A glutamate sits at the very end of the target chain, in a loop beside a tyrosine, with the rest of the site formed mostly by helices. The target is a DUF7660 domain-containing protein from Streptomyces, possibly just one domain of it.

Target sequence: MTSVDEWPEAHVFNSRQDVVDLIASARVNLAEHPEHWLNSDLDSFLDAMGAFLNGITNMYINRGIEEPPQPDWQLLATIILAGRDYE

The binder is a 118-residue nanobody, which starts as: ELQLVESGGGLVQAGGSLTVSCAASGFTFFVVDMGWSRQAPGKERELVAYIDPGGSTNYEDTVKGRFTISRDNAKNTLYLQMNSLKPEDTAMYYCARVNARTFKPSYWGQGTQVTVSG

Modelled complex:
Amino acid sequence: MTSVDEWPEAHVFNSRQDVVDLIASARVNLAEHPEHWLNSDLDSFLDAMGAFLNGITNMYINRGIEEPPQPDWQLLATIILAGRDYE
Amino acid sequence: ELQLVESGGGLVQAGGSLTVSCAASGFTFFVVDMGWSRQAPGKERELVAYIDPGGSTNYEDTVKGRFTISRDNAKNTLYLQMNSLKPEDTAMYYCARVNARTFKPSYWGQGTQVTVSG
């Protein structure tokens, strides 16, 4: 079982269930290992999500990847992970 | 458990080249700003290179043009290629997580020693 501590960039989230499973794993991880979270309270978590998303277009450009015309499941998973660890 | 493990340090002659590496685990590497800090004996630790999740880089003036920071997000690995090394580059080199708003390290590893002779 992969915890949120160990999700690599190559991991694919391409369904609603994938994101639901990520969120469930994140809740367990927060309850058991809050010290592993950079952003362990709601305010800092929301701040990190917003800050990361605000800069997302540059990330696509720098990687040479076409930004999707609409948000996808991968983006939703990525901003959740950024909520935990982006500073 | 959050870990940053540096490797690749060693003794090199002035004018030479060396690459140091950092293996990261315990956090979502590909969304985090990363950098390399160094500390020479009797000096304060200083951030010399920084790279954001998308690959944009920044360098301290004394290493600009000689050092190249890079990352492999698929392997959770950070690199610092050091060229045209000088004796004043002698330091312990630390892999660091960097705060994207303050550009200050928030966590760093044990370091790898780089010694430049001659």

All structures and outcomes here are computed predictions, with no experiment behind them. Numbering runs sequentially along each chain, not by an antibody scheme. Each trial edits the current lead, initially the starting nanobody, and only improvements carry forward.

## Trial 1: Thr28 and Phe30

Tyrosine in place of Thr28, with arginine in place of Phe30, is predicted to be detrimental to binding. In the current lead, these CDR1 residues both rest on target Leu81, and Thr28 hydrogen-bonds to target Asp85. The variant cannot be placed reliably, so disruption of that patch is only an inference.

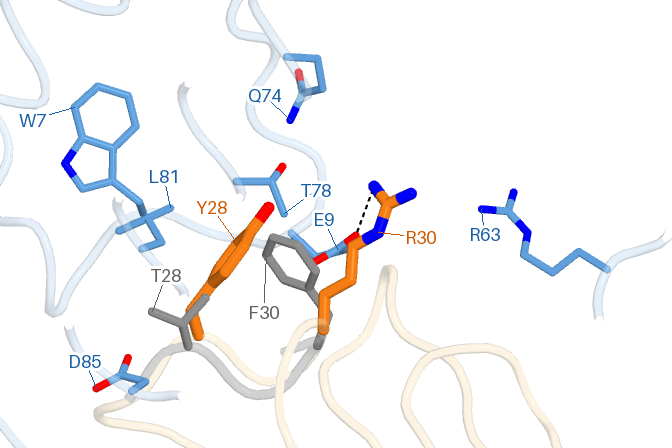
Tyrosine in place of Thr28 and arginine in place of Phe30 near target Leu81 and Asp85, with old side chains gray, new ones orange and target residues blue. The close-ups each come from a single predicted structure, whose polar contacts are dashed; some don't hold up in repeat predictions, and the text doesn't count them.

## Trial 2: Phe27 and Thr28

The predicted consequence of lysine in place of Phe27 and valine in place of Thr28 is greatly weakened binding. Phe27 shares a backbone hydrogen bond with target Asp5, and valine lacks the hydroxyl that Thr28 offers target Asp85. No dependable complex emerges, and either edit could be responsible.

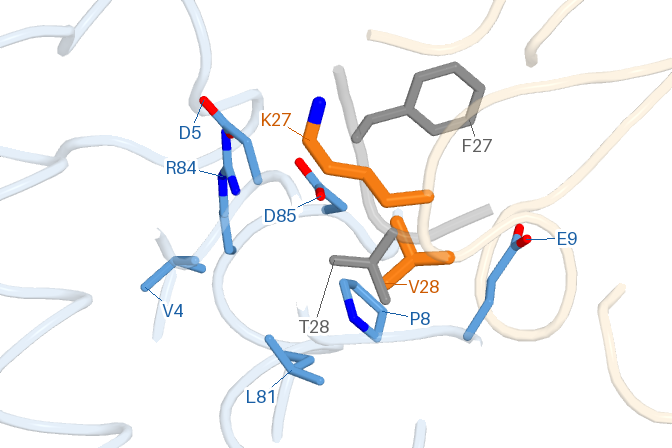
Lysine in place of Phe27 and valine in place of Thr28, near target Asp5 and Asp85.

## Trial 3: Gly54

With glutamate in place of Gly54, the binder is predicted to bind worse. This CDR2 glycine only grazes target Met59, Asn62 and Arg63. The variant's position is uncertain, but a carboxylate may be costly to bury against this partly nonpolar helix.

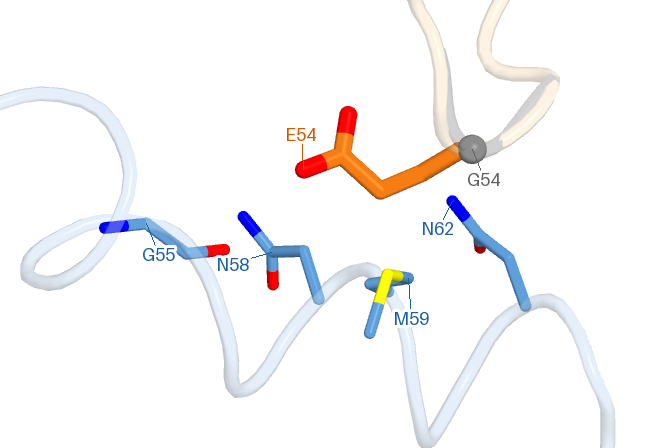
Glutamate in place of Gly54, near target Gly55, Met59 and Asn62.

## Trial 4: Ser56

Given lysine in place of Ser56, the complex is expected to hold about as before. Serine brushes target Asn62, while the longer lysine lies against it, apparently adding little. The current lead keeps its serine.

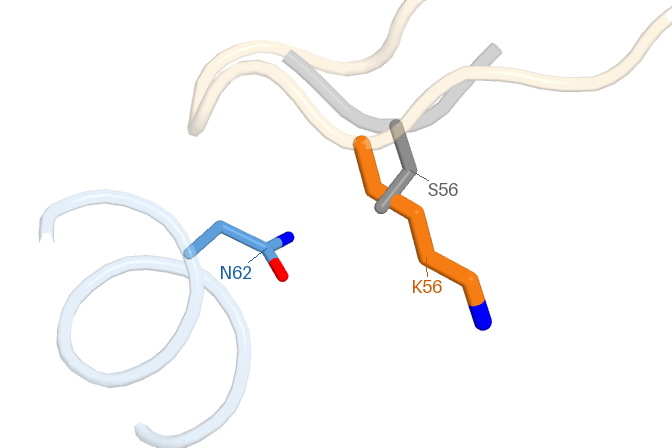
Lysine in place of Ser56, beside target Asn62.

## Trial 5: Arg97

Next to the current lead, the variant with lysine in place of Arg97 is predicted to bind about equally well. Either CDR3 side chain forms a salt bridge with target Glu87 and a hydrogen bond to the Asp85 backbone, which probably explains the tie. Lysine also reaches target Leu38, while binder Asn99 loses a hydrogen bond.

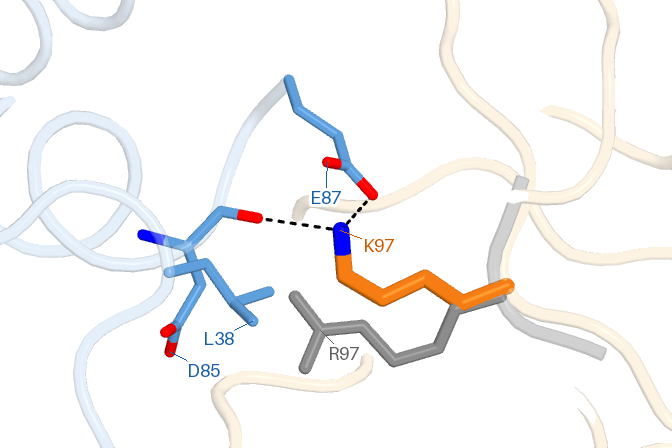
Lysine in place of Arg97, near target Leu38, Asp85 and Glu87.

## Trial 6: Phe27 and Val98

Valine in place of Phe27, with alanine in place of Val98, is expected to be roughly neutral for binding. Position 27 trades its backbone hydrogen bond with target Asp5 for packing against Asp85, and position 98 still only skims target Glu87. Gains and losses seem to balance, and neither edit is kept.

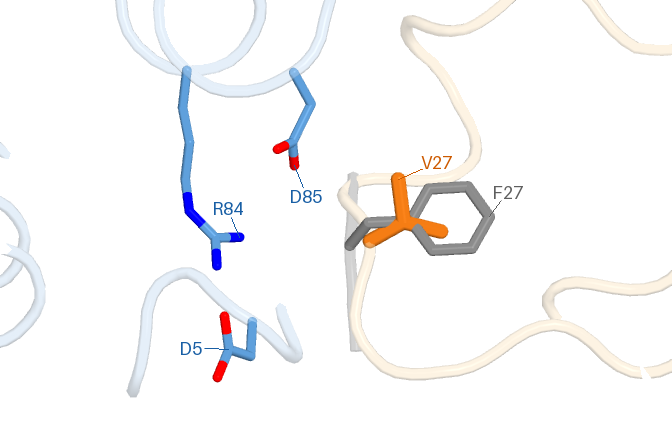
Valine in place of Phe27, near target Asp5, Arg84 and Asp85.

## Trial 7: Val31 and Arg101

The modelled consequence of isoleucine in place of Val31 and alanine in place of Arg101 is weakened binding. Val31 nestles against target Phe52 and Ala82, while Arg101 makes a salt bridge with target Asp47. Crowding or the missing charge could matter, but there is no trustworthy structure to check.

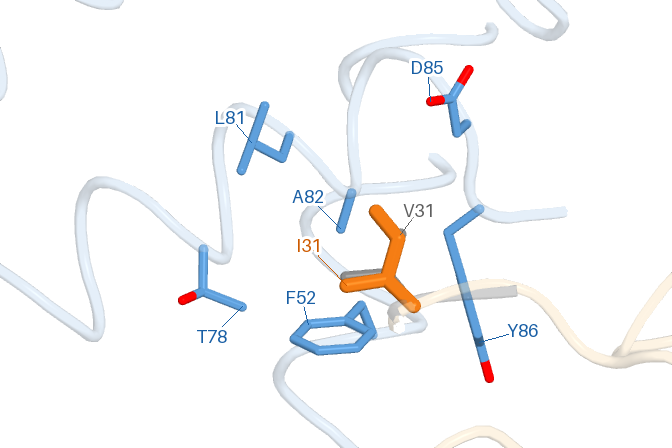
Isoleucine in place of Val31, near target Phe52 and Ala82.

## Trial 8: Phe27 and Gly54

With valine in place of Phe27 and tyrosine in place of Gly54, the binder is predicted to bind better. Val27 again meets target Asp85. Where glycine offered almost nothing, Tyr54 spreads across target Phe52, Gly55, Ile56, Asn58 and Met59. It also hydrogen-bonds to the Phe52 backbone and, through its own backbone, to target Asn62.

Target Gly55 has no side chain, which may leave room for the ring to lie close against the helix. The edits are not tested singly, and both join the current lead.

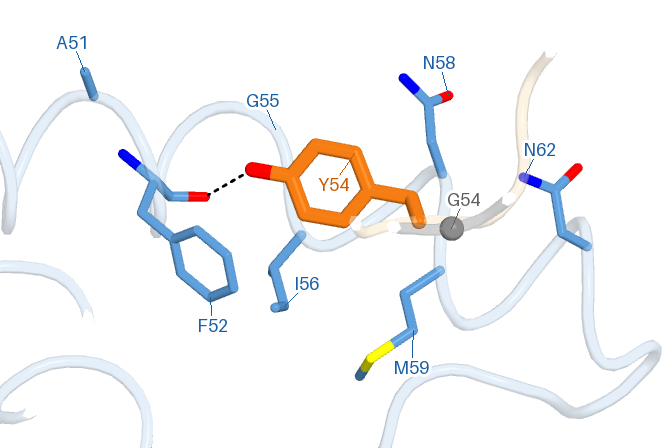
Tyrosine in place of Gly54, near target Phe52, Gly55, Met59 and Asn62.

## Trial 9: Gly26 and Val98

Owing to tyrosine in place of Gly26 and isoleucine in place of Val98, the modelled complex strengthens. Gly26 hardly reached target Glu6, whereas Tyr26 leans on target Asp5 and His36 and hydrogen-bonds through its backbone to Arg84. Position 98 remains peripheral. The wider footprint may help, though isoleucine could also be shaping CDR3. Both edits carry forward.

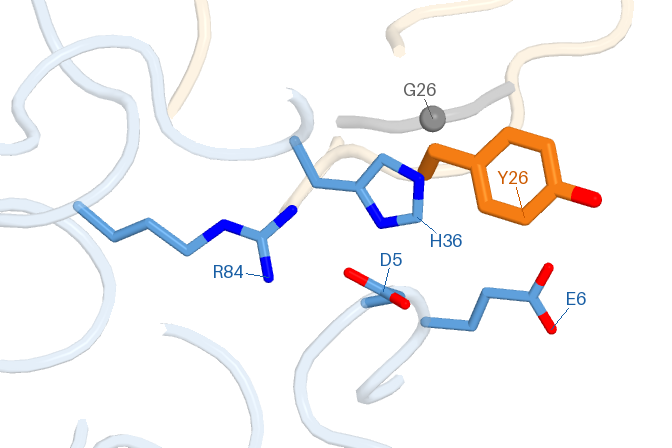
Tyrosine in place of Gly26, near target Asp5, His36 and Arg84.

## Trial 10: Tyr26 and Val31

Next to the current lead, the variant with glycine in place of Tyr26 and isoleucine in place of Val31 is predicted to bind far worse. It removes the ring that covers target Asp5 and His36 and adds bulk near target Phe52. Both could hurt, but the binder finds no convincing orientation.

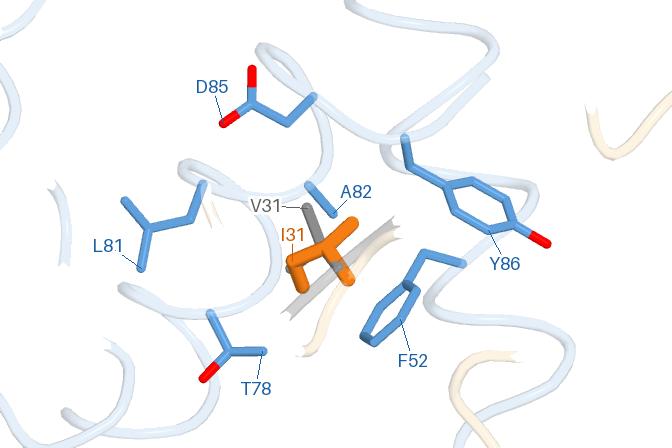
Isoleucine in place of Val31, near target Phe52, Leu81 and Ala82.

## Trial 11: Val31 and Asn99

Isoleucine in place of Val31, with serine in place of Asn99, is predicted to be detrimental to binding. Ile31 adds contacts with target Asp85 and Tyr86, and Ser99 hydrogen-bonds to the target Glu87 backbone. However, binder Pro53 parts from target Phe52 and Tyr86, and binder Tyr54 loses its hydrogen bond to Phe52. The larger residue may be nudging CDR2 away.

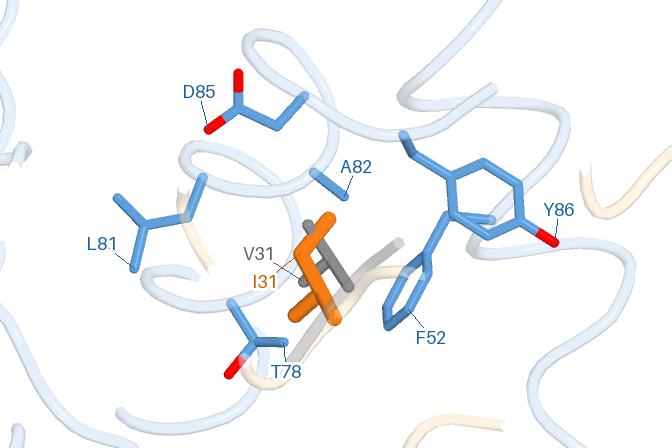
Isoleucine in place of Val31, near target Phe52, Asp85 and Tyr86.

## Trial 12: Ala100 and Ser106

The expected consequence of valine in place of Ala100 and aspartate in place of Ser106 is much weaker binding. Position 100 still touches target Tyr86 but loses its backbone hydrogen bond with Glu87. Meanwhile, Asp106 brings a negative charge close to that glutamate, where serine supplied a hydrogen bond. Repulsion and lost bonding probably compound each other.

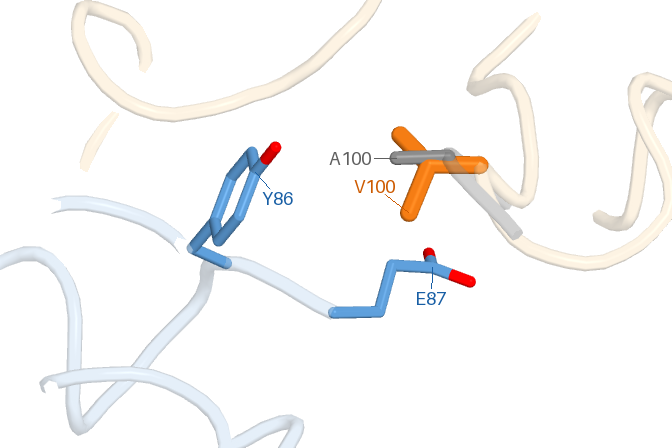
Valine in place of Ala100, beside target Tyr86 and Glu87.

## Trial 13: Val31 and Asp33

With isoleucine in place of both Val31 and Asp33, the binder is expected to bind worse. Ile31 gains contact with target Tyr86, while position 33 loses its faint touch there. Binder Pro53 and Tyr54 suffer the same losses as in trial 11. That repetition suggests crowding by Ile31, although it is never tested alone.

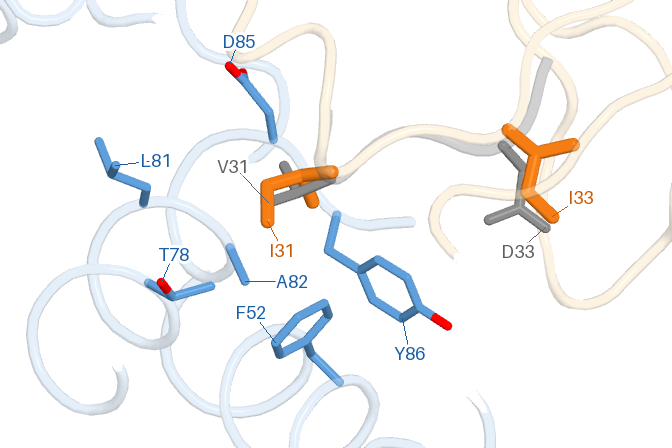
Isoleucine in place of Val31 and Asp33, near target Phe52, Ala82 and Tyr86.

## Trial 14: Val27 and Val31

Owing to asparagine in place of Val27 and glutamine in place of Val31, the complex is predicted to weaken sharply. Val27 rests on target Asp85, and Val31 faces the nonpolar target residues Phe52 and Ala82. Amides may be too polar for these spots, though the variant's geometry remains unresolved.

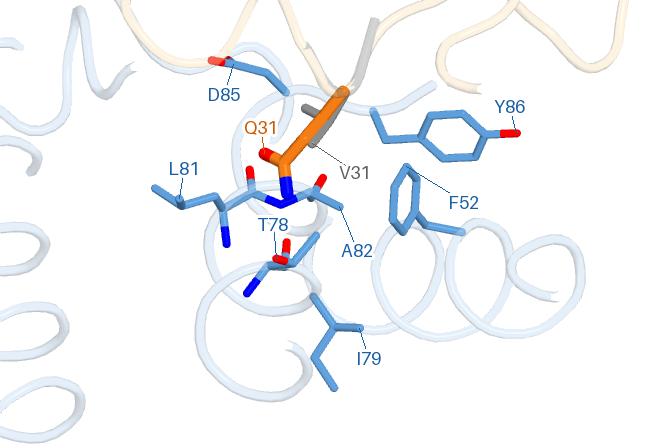
Glutamine in place of Val31, laid onto the earlier design's pose, near target Phe52 and Ala82.

## Trial 15: Val27 and Tyr54

Next to the current lead, the variant with phenylalanine in place of Val27 and glycine in place of Tyr54 is expected to bind worse. This reverses trial 8. Phe27 keeps contact with target Asp85, but glycine leaves the helix around target Gly55 mostly uncovered. Binder Pro53 also loses its packing and Tyr26 its hydrogen bond, suggesting that these contacts support one another.

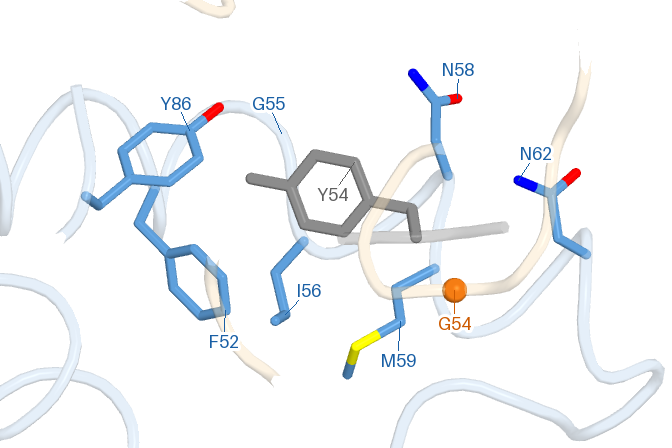
Glycine in place of Tyr54, near target Phe52, Gly55 and Met59.

## Trial 16: Arg97

Histidine in place of Arg97 is predicted to be highly beneficial for binding. It keeps the packing against target Leu38 and Glu87 but gives up the salt bridge. Binder Val31 gains target Leu81 and Asp85, and binder Tyr107 reaches target Leu38, while binder Tyr26 and Phe30 shed some contacts.

A compact ring may let the nanobody settle more snugly, though these mixed changes do not fully explain so large a gain. His97 joins the current lead.

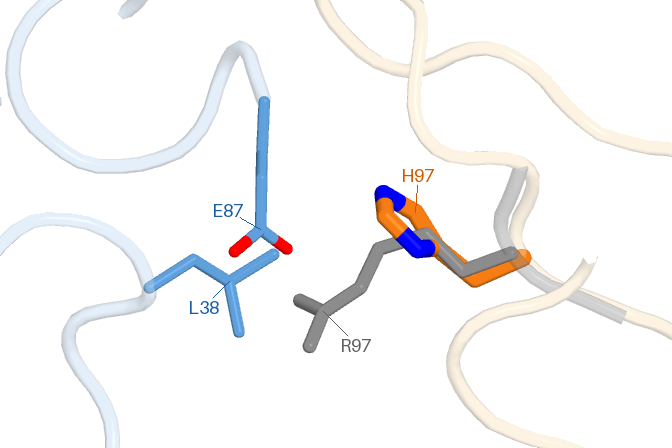
Histidine in place of Arg97, near target Leu38 and Glu87.

## Trial 17: Tyr54 and Ser56

The computed consequence of phenylalanine in place of Tyr54 and glycine in place of Ser56 is weakened binding. The ring keeps most of its packing but has no hydroxyl for the target Phe52 backbone. Both positions also lose hydrogen bonds to target Asn62. These polar contacts appear to matter, though the two edits' shares cannot be separated.

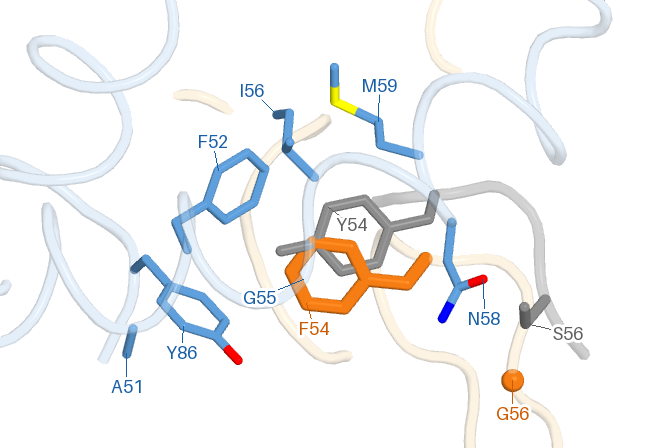
Phenylalanine in place of Tyr54 and glycine in place of Ser56, near target Phe52 and Met59.

## Trial 18: Val27 and His97

With tyrosine in place of Val27 and tryptophan in place of His97, the binder is predicted to bind far worse. Tyr27 leaves target Asp85 for Asp5, Trp7, Pro8, Leu81 and Arg84, while Trp97 keeps target Leu38 and swaps Glu87 for Asp85. Binder Glu1 and Thr28 lose backbone hydrogen bonds, and Tyr26 comes off target His36. The bulky rings may win their contacts by displacing better ones.

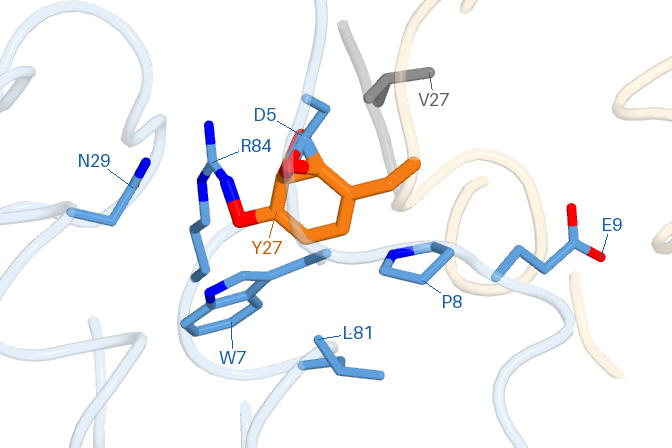
Tyrosine in place of Val27, with the old binder laid onto the new pose, near target Trp7, Pro8 and Arg84.

## What this target wants

The best design comes from trial 16, with a confidently modelled interface and far better predicted binding than the start. It carries Tyr26, Val27, Tyr54, His97 and Ile98.

Final sequence: ELQLVESGGGLVQAGGSLTVSCAASYVTFFVVDMGWSRQAPGKERELVAYIDPYGSTNYEDTVKGRFTISRDNAKNTLYLQMNSLKPEDTAMYYCAHINARTFKPSYWGQGTQVTVSG

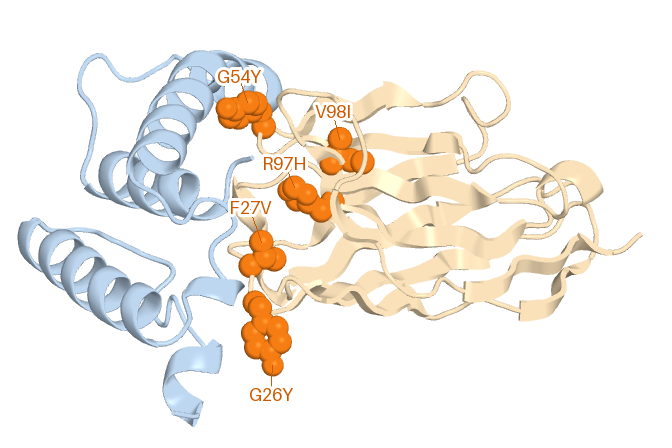
The final complex, with the target pale blue, the binder pale orange and side chains that differ from the start as orange spheres.

In CDR1, the predictions favor tyrosine at 26 and compact residues around target Leu81 and Asp85: valine at 27 and 31, and a hydrogen-bonding threonine at 28. In CDR2, they favor tyrosine at 54, with its ring along the helix and its hydroxyl at the target Phe52 backbone, alongside a serine at 56 that bonds to target Asn62.

In CDR3, they favor histidine at 97 against target Leu38 and Glu87, even at the cost of a salt bridge. The best design also retains Ala100's backbone pairing with target Glu87 and Arg101's salt bridge with target Asp47.

The predictions disfavor glutamate at binder position 54. Paired edits also suggest avoiding a larger residue at 31, an acid at 106, and bulky rings at 27 and 97 together. Extra contacts seem to help only when they leave the main anchors seated.